Mutating a minibinder against a bacterial PD-(D/E)XK nuclease superfamily protein

The target is a bacterial PD-(D/E)XK nuclease superfamily protein: MILRERDIEIDFTDAIDGMVFDQMDRNRPNYHSIGEMHRVDFIVEFENAILFVEIKDPGNPRATERGLMKFYNELENGTLSSTFASKFIDSFFYRWAEDRLSKTVYYINLVTLDSEFLPYLSDEISKKLSPSGKNAPRWCRHPVQNCQVFNLETWNENFPQWPARRIEGELDEEEV

The starting binder, our first reference, is: MEELSVEEAFRRATERQRRLAERWAEDGGLSAEADDGSILVVPVTPDTPRWFRRMIRELLRRYRRRR

A model of the two together, with the target as the first chain:
Amino acid sequence: MILRERDIEIDFTDAIDGMVFDQMDRNRPNYHSIGEMHRVDFIVEFENAILFVEIKDPGNPRATERGLMKFYNELENGTLSSTFASKFIDSFFYRWAEDRLSKTVYYINLVTLDSEFLPYLSDEISKKLSPSGKNAPRWCRHPVQNCQVFNLETWNENFPQWPARRIEGELDEEEV
Amino acid sequence: MEELSVEEAFRRATERQRRLAERWAEDGGLSAEADDGSILVVPVTPDTPRWFRRMIRELLRRYRRRR
């Protein structure tokens, strides 16, 4: 199953179901109908797991210098990791409300930054989504089994079964 | 093995990252320890630009102040 966010494409070849969850076209069957909730880009279901997928592309060839600076500022001040956490939490809740969280949940993030930034971002997101010692007595379950951040190179090194690539020249519509 | 389960794929990715962090620490990577004792290591090389290295140091300073 091939899913696309802008000009990045991932082939989840062994997925049994998958959807673009952040669908903004109300006429599509995968439209979420709740505008106030944050959303990850994809939700992908496997035989024994559910994968929540978020893509951020500051390394896009068409990215402006101002946009890239804003992205780095948000990385430095913790806003970026808070955004990733909110997207997961709200998407998890939506899936729970659908009664479709019967499998182990993983959160994987594709972020087109240089590899030097990935460990920092990964740790920040993980700490926001994992119970510390304070949460363990009240939480009976971890909402996510594992949460990691990759760029295109490290994604393909770790998940060669789900090749990710940039598609040149097919998407020339809107920039954010 | 071509068809890895999601669980096995993530376990391998976690182990790979852990081994890389250990190697980065030995090779002079920048590191920080948070208040809860966790340690974050970020790779840098002699070719890493000065402005980029400064940004990483600032990020690590913020990491130390967490919790």

All structures and effects on binding here are computed predictions, untested by experiment.

The first variant changes the binder's valine 42 to lysine, phenylalanine 52 to threonine and arginine 66 to glutamine, which together are expected to hurt. In the reference, Val42 rests on the target's Glu116, Phe52 on its Glu116 and Phe117, and Arg66 forms a salt bridge with its Glu124. The variant cannot be placed reliably, and no single mutation can be blamed.

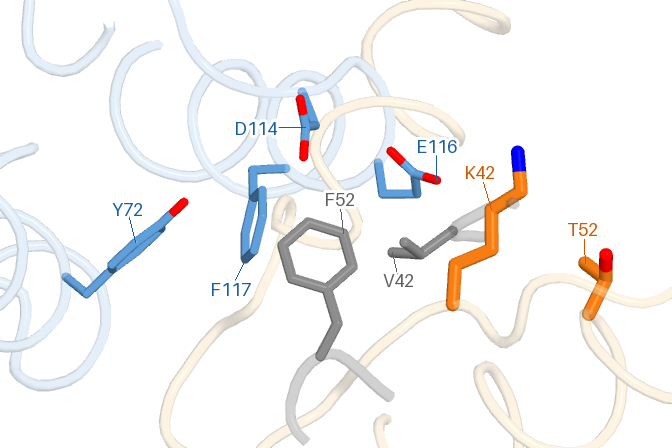
Phenylalanine 52 to threonine and valine 42 to lysine, overlaid on the reference near target Glu116 and Phe117, with old side chains gray, new ones orange and target residues blue. The close-ups each come from a single predicted structure, whose polar contacts are dashed; the text follows the consensus of the predictions, so the two can differ.

Mutating phenylalanine 10 to glycine and isoleucine 56 to valine is expected to hurt badly. Phe10, on the binder's first helix, nestles among the target's Leu51, Tyr106, Ile108, Asn146 and Phe159, while Ile56 only grazes its Phe117. No dependable complex emerges. Emptying that largely hydrophobic site is the likelier cause, though the mutations are not separated.

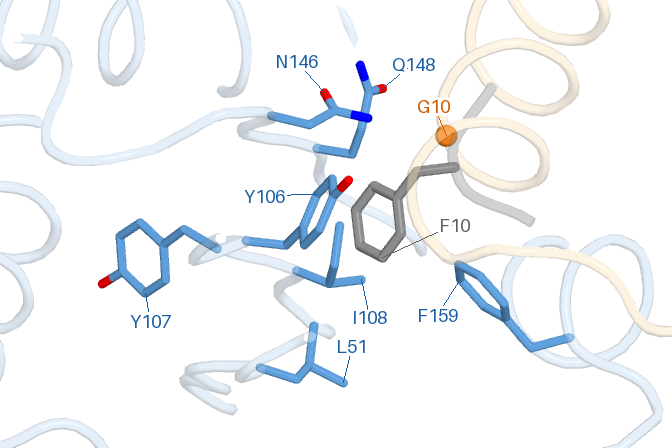
Phenylalanine 10 to glycine, among target Leu51, Tyr106, Ile108 and Phe159.

Leucine 59 to valine, on the second helix, is expected to help greatly. Leucine touches the target's Glu76, Phe117 and Tyr120, whereas valine keeps only Tyr120. Meanwhile, in a binder loop, Thr48 gains a hydrogen bond to target Glu116 and Pro49 meets target Phe117. Other contacts disappear, so the size of the gain is not readily explained. This variant becomes the reference.

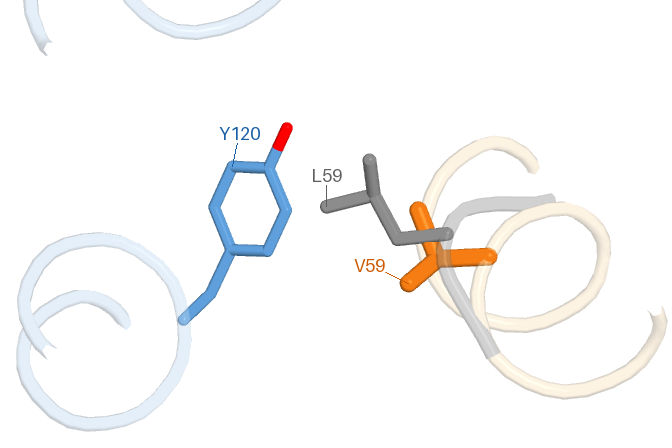
Leucine 59 to valine beside target Tyr120, with the old binder overlaid on the new pose.

Changing tryptophan 51 to methionine is expected to hurt severely. The tryptophan lies against the target's Tyr72, Glu76 and Phe117. A slender methionine probably cannot replace that broad ring, and the variant has no trustworthy placement.

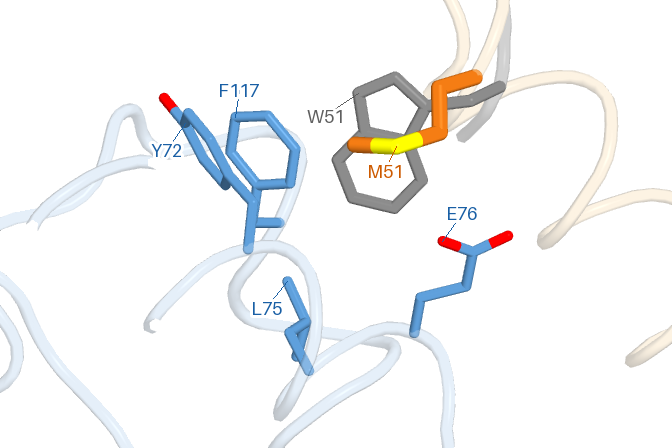
Tryptophan 51 to methionine, overlaid on the reference near target Tyr72, Glu76 and Phe117.

Phenylalanine 10 to leucine is also expected to hurt a great deal, leaving the binding mode uncertain. Leucine is hydrophobic, but may lack the reach or shape to span the target's Leu51, Tyr106, Ile108, Phe159 and Trp162 as the ring does.

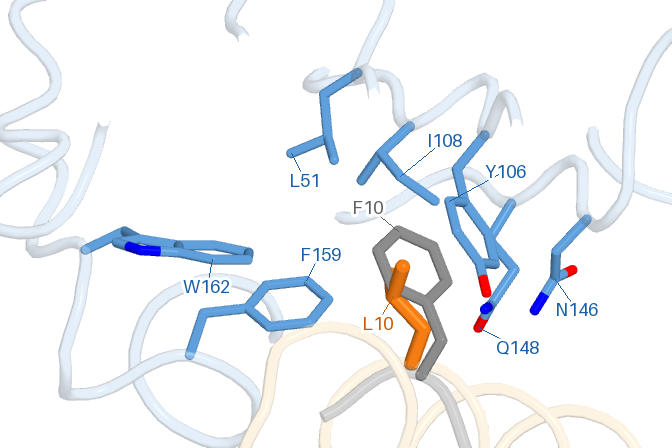
Phenylalanine 10 to leucine, among target Leu51, Tyr106, Phe159 and Trp162.

Together, alanine 13 to leucine and methionine 55 to phenylalanine are expected to hurt substantially. Ala13 sits against the target's Asn158 and Phe159, and Met55 against its Glu76 and Tyr120. Either bulkier replacement could crowd the interface, but there is no reliable structure to check.

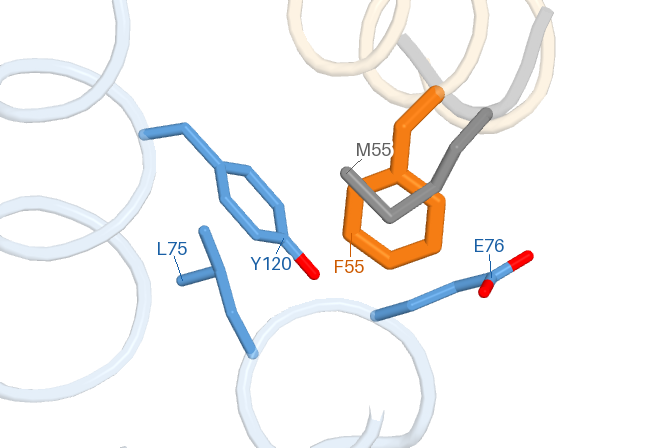
Methionine 55 to phenylalanine, overlaid on the reference near target Leu75, Glu76 and Tyr120.

The loop mutation threonine 48 to phenylalanine is expected to hurt sharply. Threonine hydrogen-bonds to the target's Glu116, and a large nonpolar ring is presumably a poor partner for that carboxylate. Where this variant would sit is unclear.

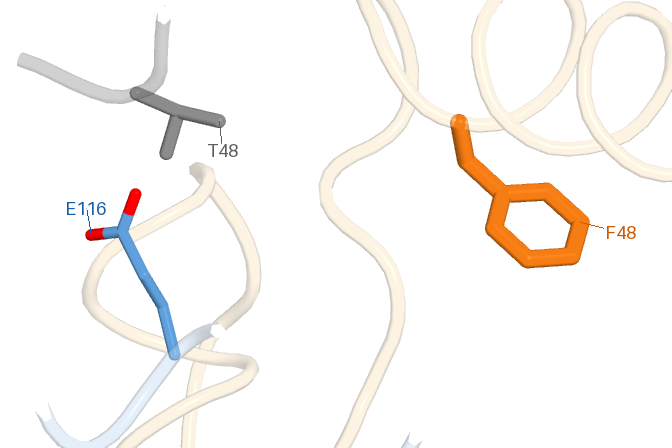
Threonine 48 to phenylalanine, overlaid on the reference beside target Glu116.

Switching phenylalanine 52 to lysine is expected to help. The ring touches the target's Glu116, Phe117 and Tyr120. Lysine still lies along Phe117 and adds salt bridges to the target's Asp114 and Glu116, so its hydrocarbon stem and charged tip seem well matched to this patch. The binder shifts, giving up the Thr48 hydrogen bond, and this is the new reference.

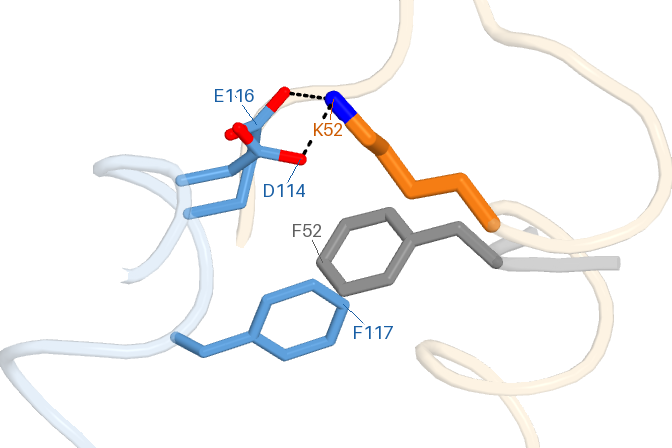
Phenylalanine 52 to lysine near target Asp114, Glu116 and Phe117, with the old binder overlaid on the new pose.

The next variant pairs isoleucine 56 to leucine with valine 59 to leucine, and is expected to help. Position 56 now reaches the target's Glu116 as well as Phe117, and position 59 extends from its Phe117 and Tyr120 to Leu75 and Glu76. Binder Tyr63 also gains a hydrogen bond to target Lys127. Both mutations carry forward. Valine fares better at 59 in the starting design, so either the surroundings have changed that preference or Leu56 supplies the benefit.

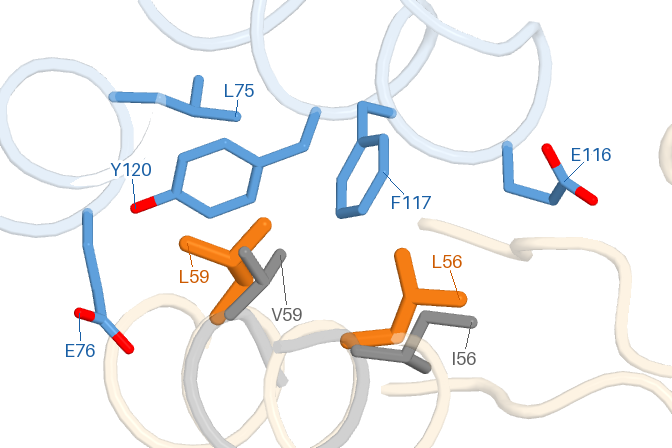
Valine 59 to leucine and isoleucine 56 to leucine, with target Leu75, Glu76, Glu116, Phe117 and Tyr120.

Alanine 9 to tryptophan is expected to make little difference. The ring keeps alanine's contact with the target's Phe159 and adds Pro160 and Gln161, a reminder that more contact need not mean better predicted binding. The reference keeps alanine.

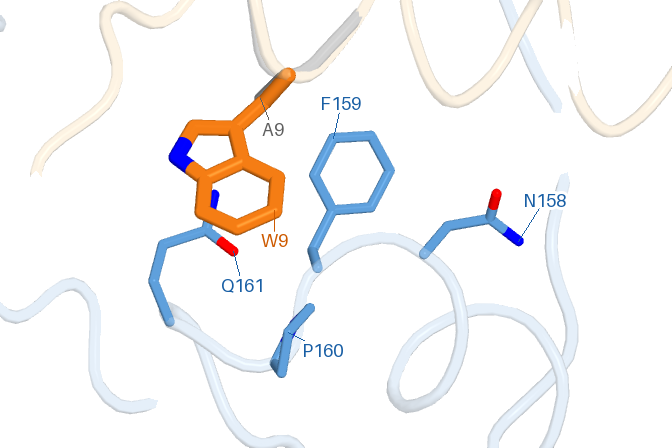
Alanine 9 to tryptophan, beside target Phe159, Pro160 and Gln161.

With leucine 59 to isoleucine, predicted binding stays about the same. Isoleucine holds the target's Phe117 and Tyr120 but lets go of Leu75 and Glu76, suggesting that leucine's extra reach matters little. The reference is unchanged.

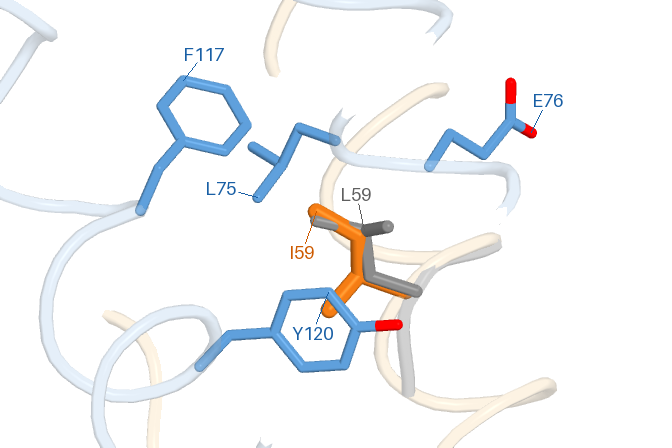
Leucine 59 to isoleucine, with target Leu75, Glu76, Phe117 and Tyr120.

Turning tyrosine 63 to proline is expected to hurt. Tyrosine leans on the target's Tyr120 and Asp123 and hydrogen-bonds to its Lys127, while proline makes no lasting contact. Lacking a backbone amide hydrogen, proline may also disturb the second helix.

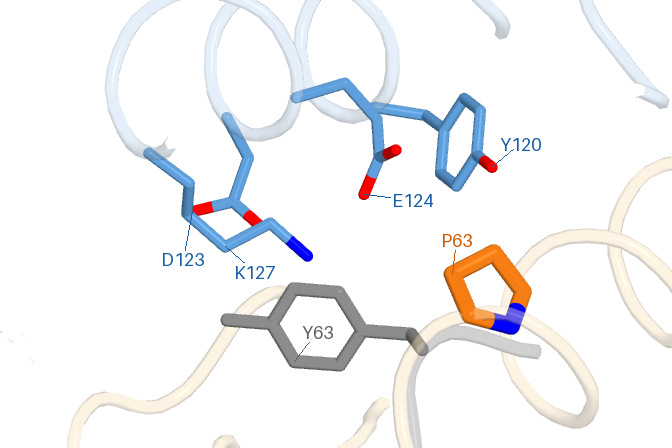
Tyrosine 63 to proline, near target Tyr120, Asp123 and Lys127.

Tryptophan 51 to methionine, tried on the current reference, is again expected to hurt badly. Here the ring covers the target's Tyr72 and Phe117, and without it no convincing complex is predicted. The same result in two backgrounds suggests that this aromatic packing is an anchor.

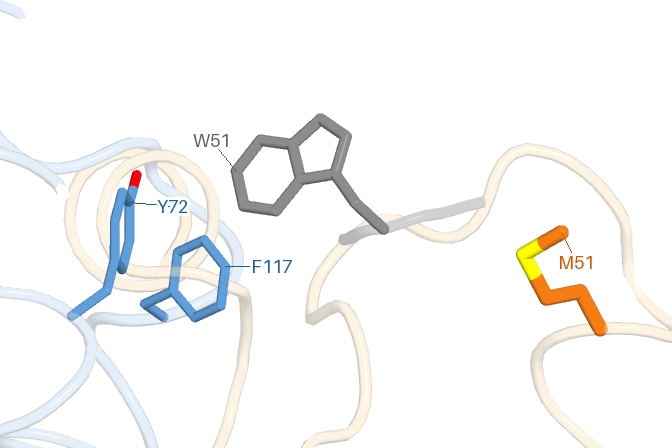
Tryptophan 51 to methionine, overlaid on the reference near target Tyr72 and Phe117.

Combining glutamate 3 to arginine, arginine 62 to asparagine and tyrosine 63 to phenylalanine is expected to help. Position 3, previously without a stable partner, brushes the target's Asp14 and Gln161, and the backbone of binder Leu4 gains a hydrogen bond to that glutamine. Asn62 preserves arginine's hydrogen bond to the backbone of target Glu76 and meets its Tyr120. Phe63 retains only target Asp123. The credit cannot be divided, and all three mutations enter the reference.

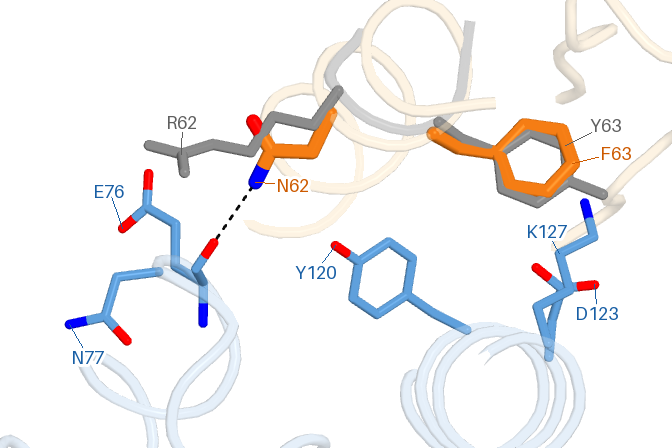
Arginine 62 to asparagine and tyrosine 63 to phenylalanine, with target Glu76, Tyr120, Asp123 and Lys127.

A variant carrying valine 41 to tyrosine, valine 42 to tyrosine and asparagine 62 to isoleucine is expected to hurt greatly. The valines, on a binder strand, skim the target's Pro119 and Glu116, respectively. Tyrosines may be too large there, and isoleucine's side chain cannot hydrogen-bond to target Glu76. Without a credible pose, both explanations remain guesses.

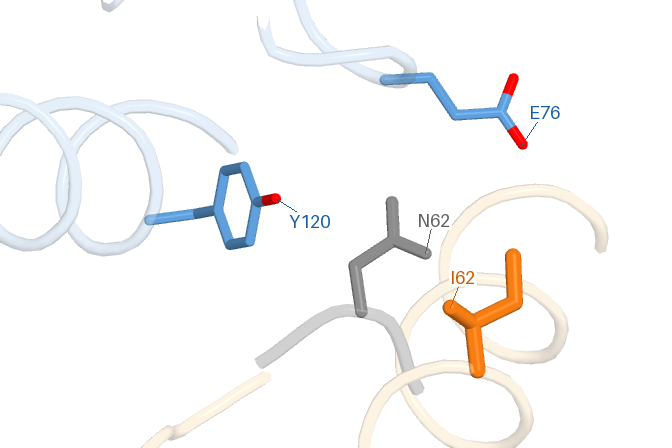
Asparagine 62 to isoleucine, overlaid on the reference near target Glu76 and Tyr120.

Phenylalanine 10 to methionine is expected to be roughly neutral. Methionine loses the target's Leu51 but keeps Tyr106, Ile108, Asn146, Gln148 and Phe159. Its long, flexible chain may follow this site better than branched leucine does. The reference retains phenylalanine.

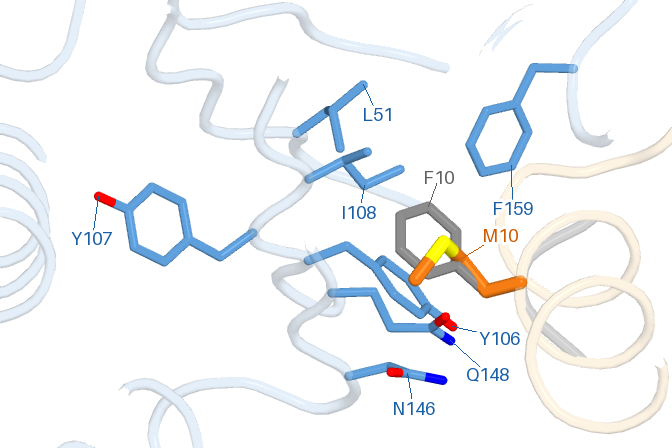
Phenylalanine 10 to methionine, among target Leu51, Tyr106, Ile108 and Phe159.

Changing valine 6 to isoleucine, phenylalanine 10 to leucine and lysine 52 to phenylalanine is expected to hurt severely. Position 6 loses the target's Phe46 and Ala49, position 10 trades its Leu51 and Phe159 for Phe150, and position 52 forfeits the salt bridges. This agrees with the single mutations at 10 and 52, but leaves the effect of Ile6 unknown.

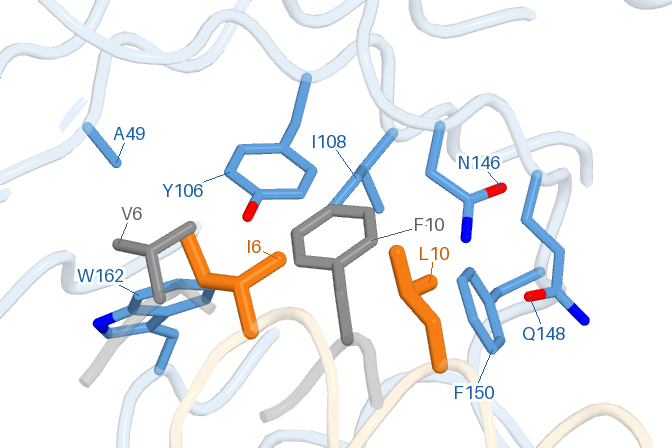
Phenylalanine 10 to leucine and valine 6 to isoleucine, with target Ala49, Tyr106, Phe150 and Trp162.

The best design overall carries Arg3, Lys52, Leu56, Asn62 and Phe63, with position 59 back at leucine. Its interface is modeled with confidence, and it is predicted to bind far better than the start.

Its sequence is: MERLSVEEAFRRATERQRRLAERWAEDGGLSAEADDGSILVVPVTPDTPRWKRRMLRELLRNFRRRR

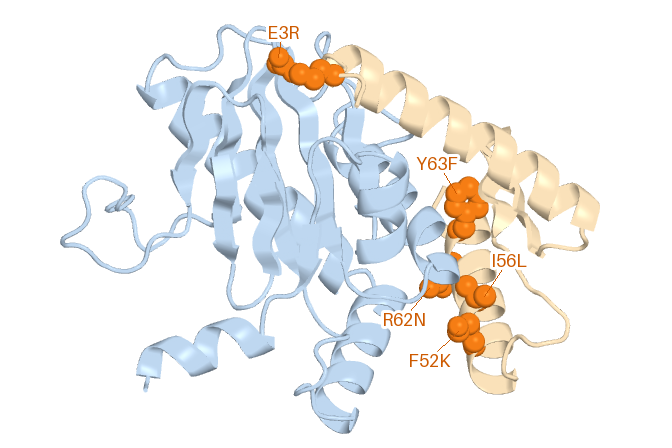
The final complex, with the target pale blue, the binder pale orange and side chains that differ from the start as orange spheres.

The predictions favor a binder that covers two hydrophobic areas of this target. On the first helix, position 10 wants phenylalanine, or methionine, against the target's Tyr106, Ile108 and Phe159, flanked in the best design by compact Val6 and Ala13. On the second, position 51 wants tryptophan over the target's Tyr72 and Phe117, with aliphatic side chains at 56 and 59 around its Phe117 and Tyr120.

Alongside that packing, the predictions favor lysine at binder position 52, facing the target's acidic Asp114 and Glu116, and the best design keeps a hydrogen-bond donor at 62 for the backbone of target Glu76. They argue against leucine at 10, methionine at 51, phenylalanine at 48 and proline at 63. Glycine at 10 and extra bulk at 13, 41, 42 or 55 also look risky, though that evidence comes only from combined mutations.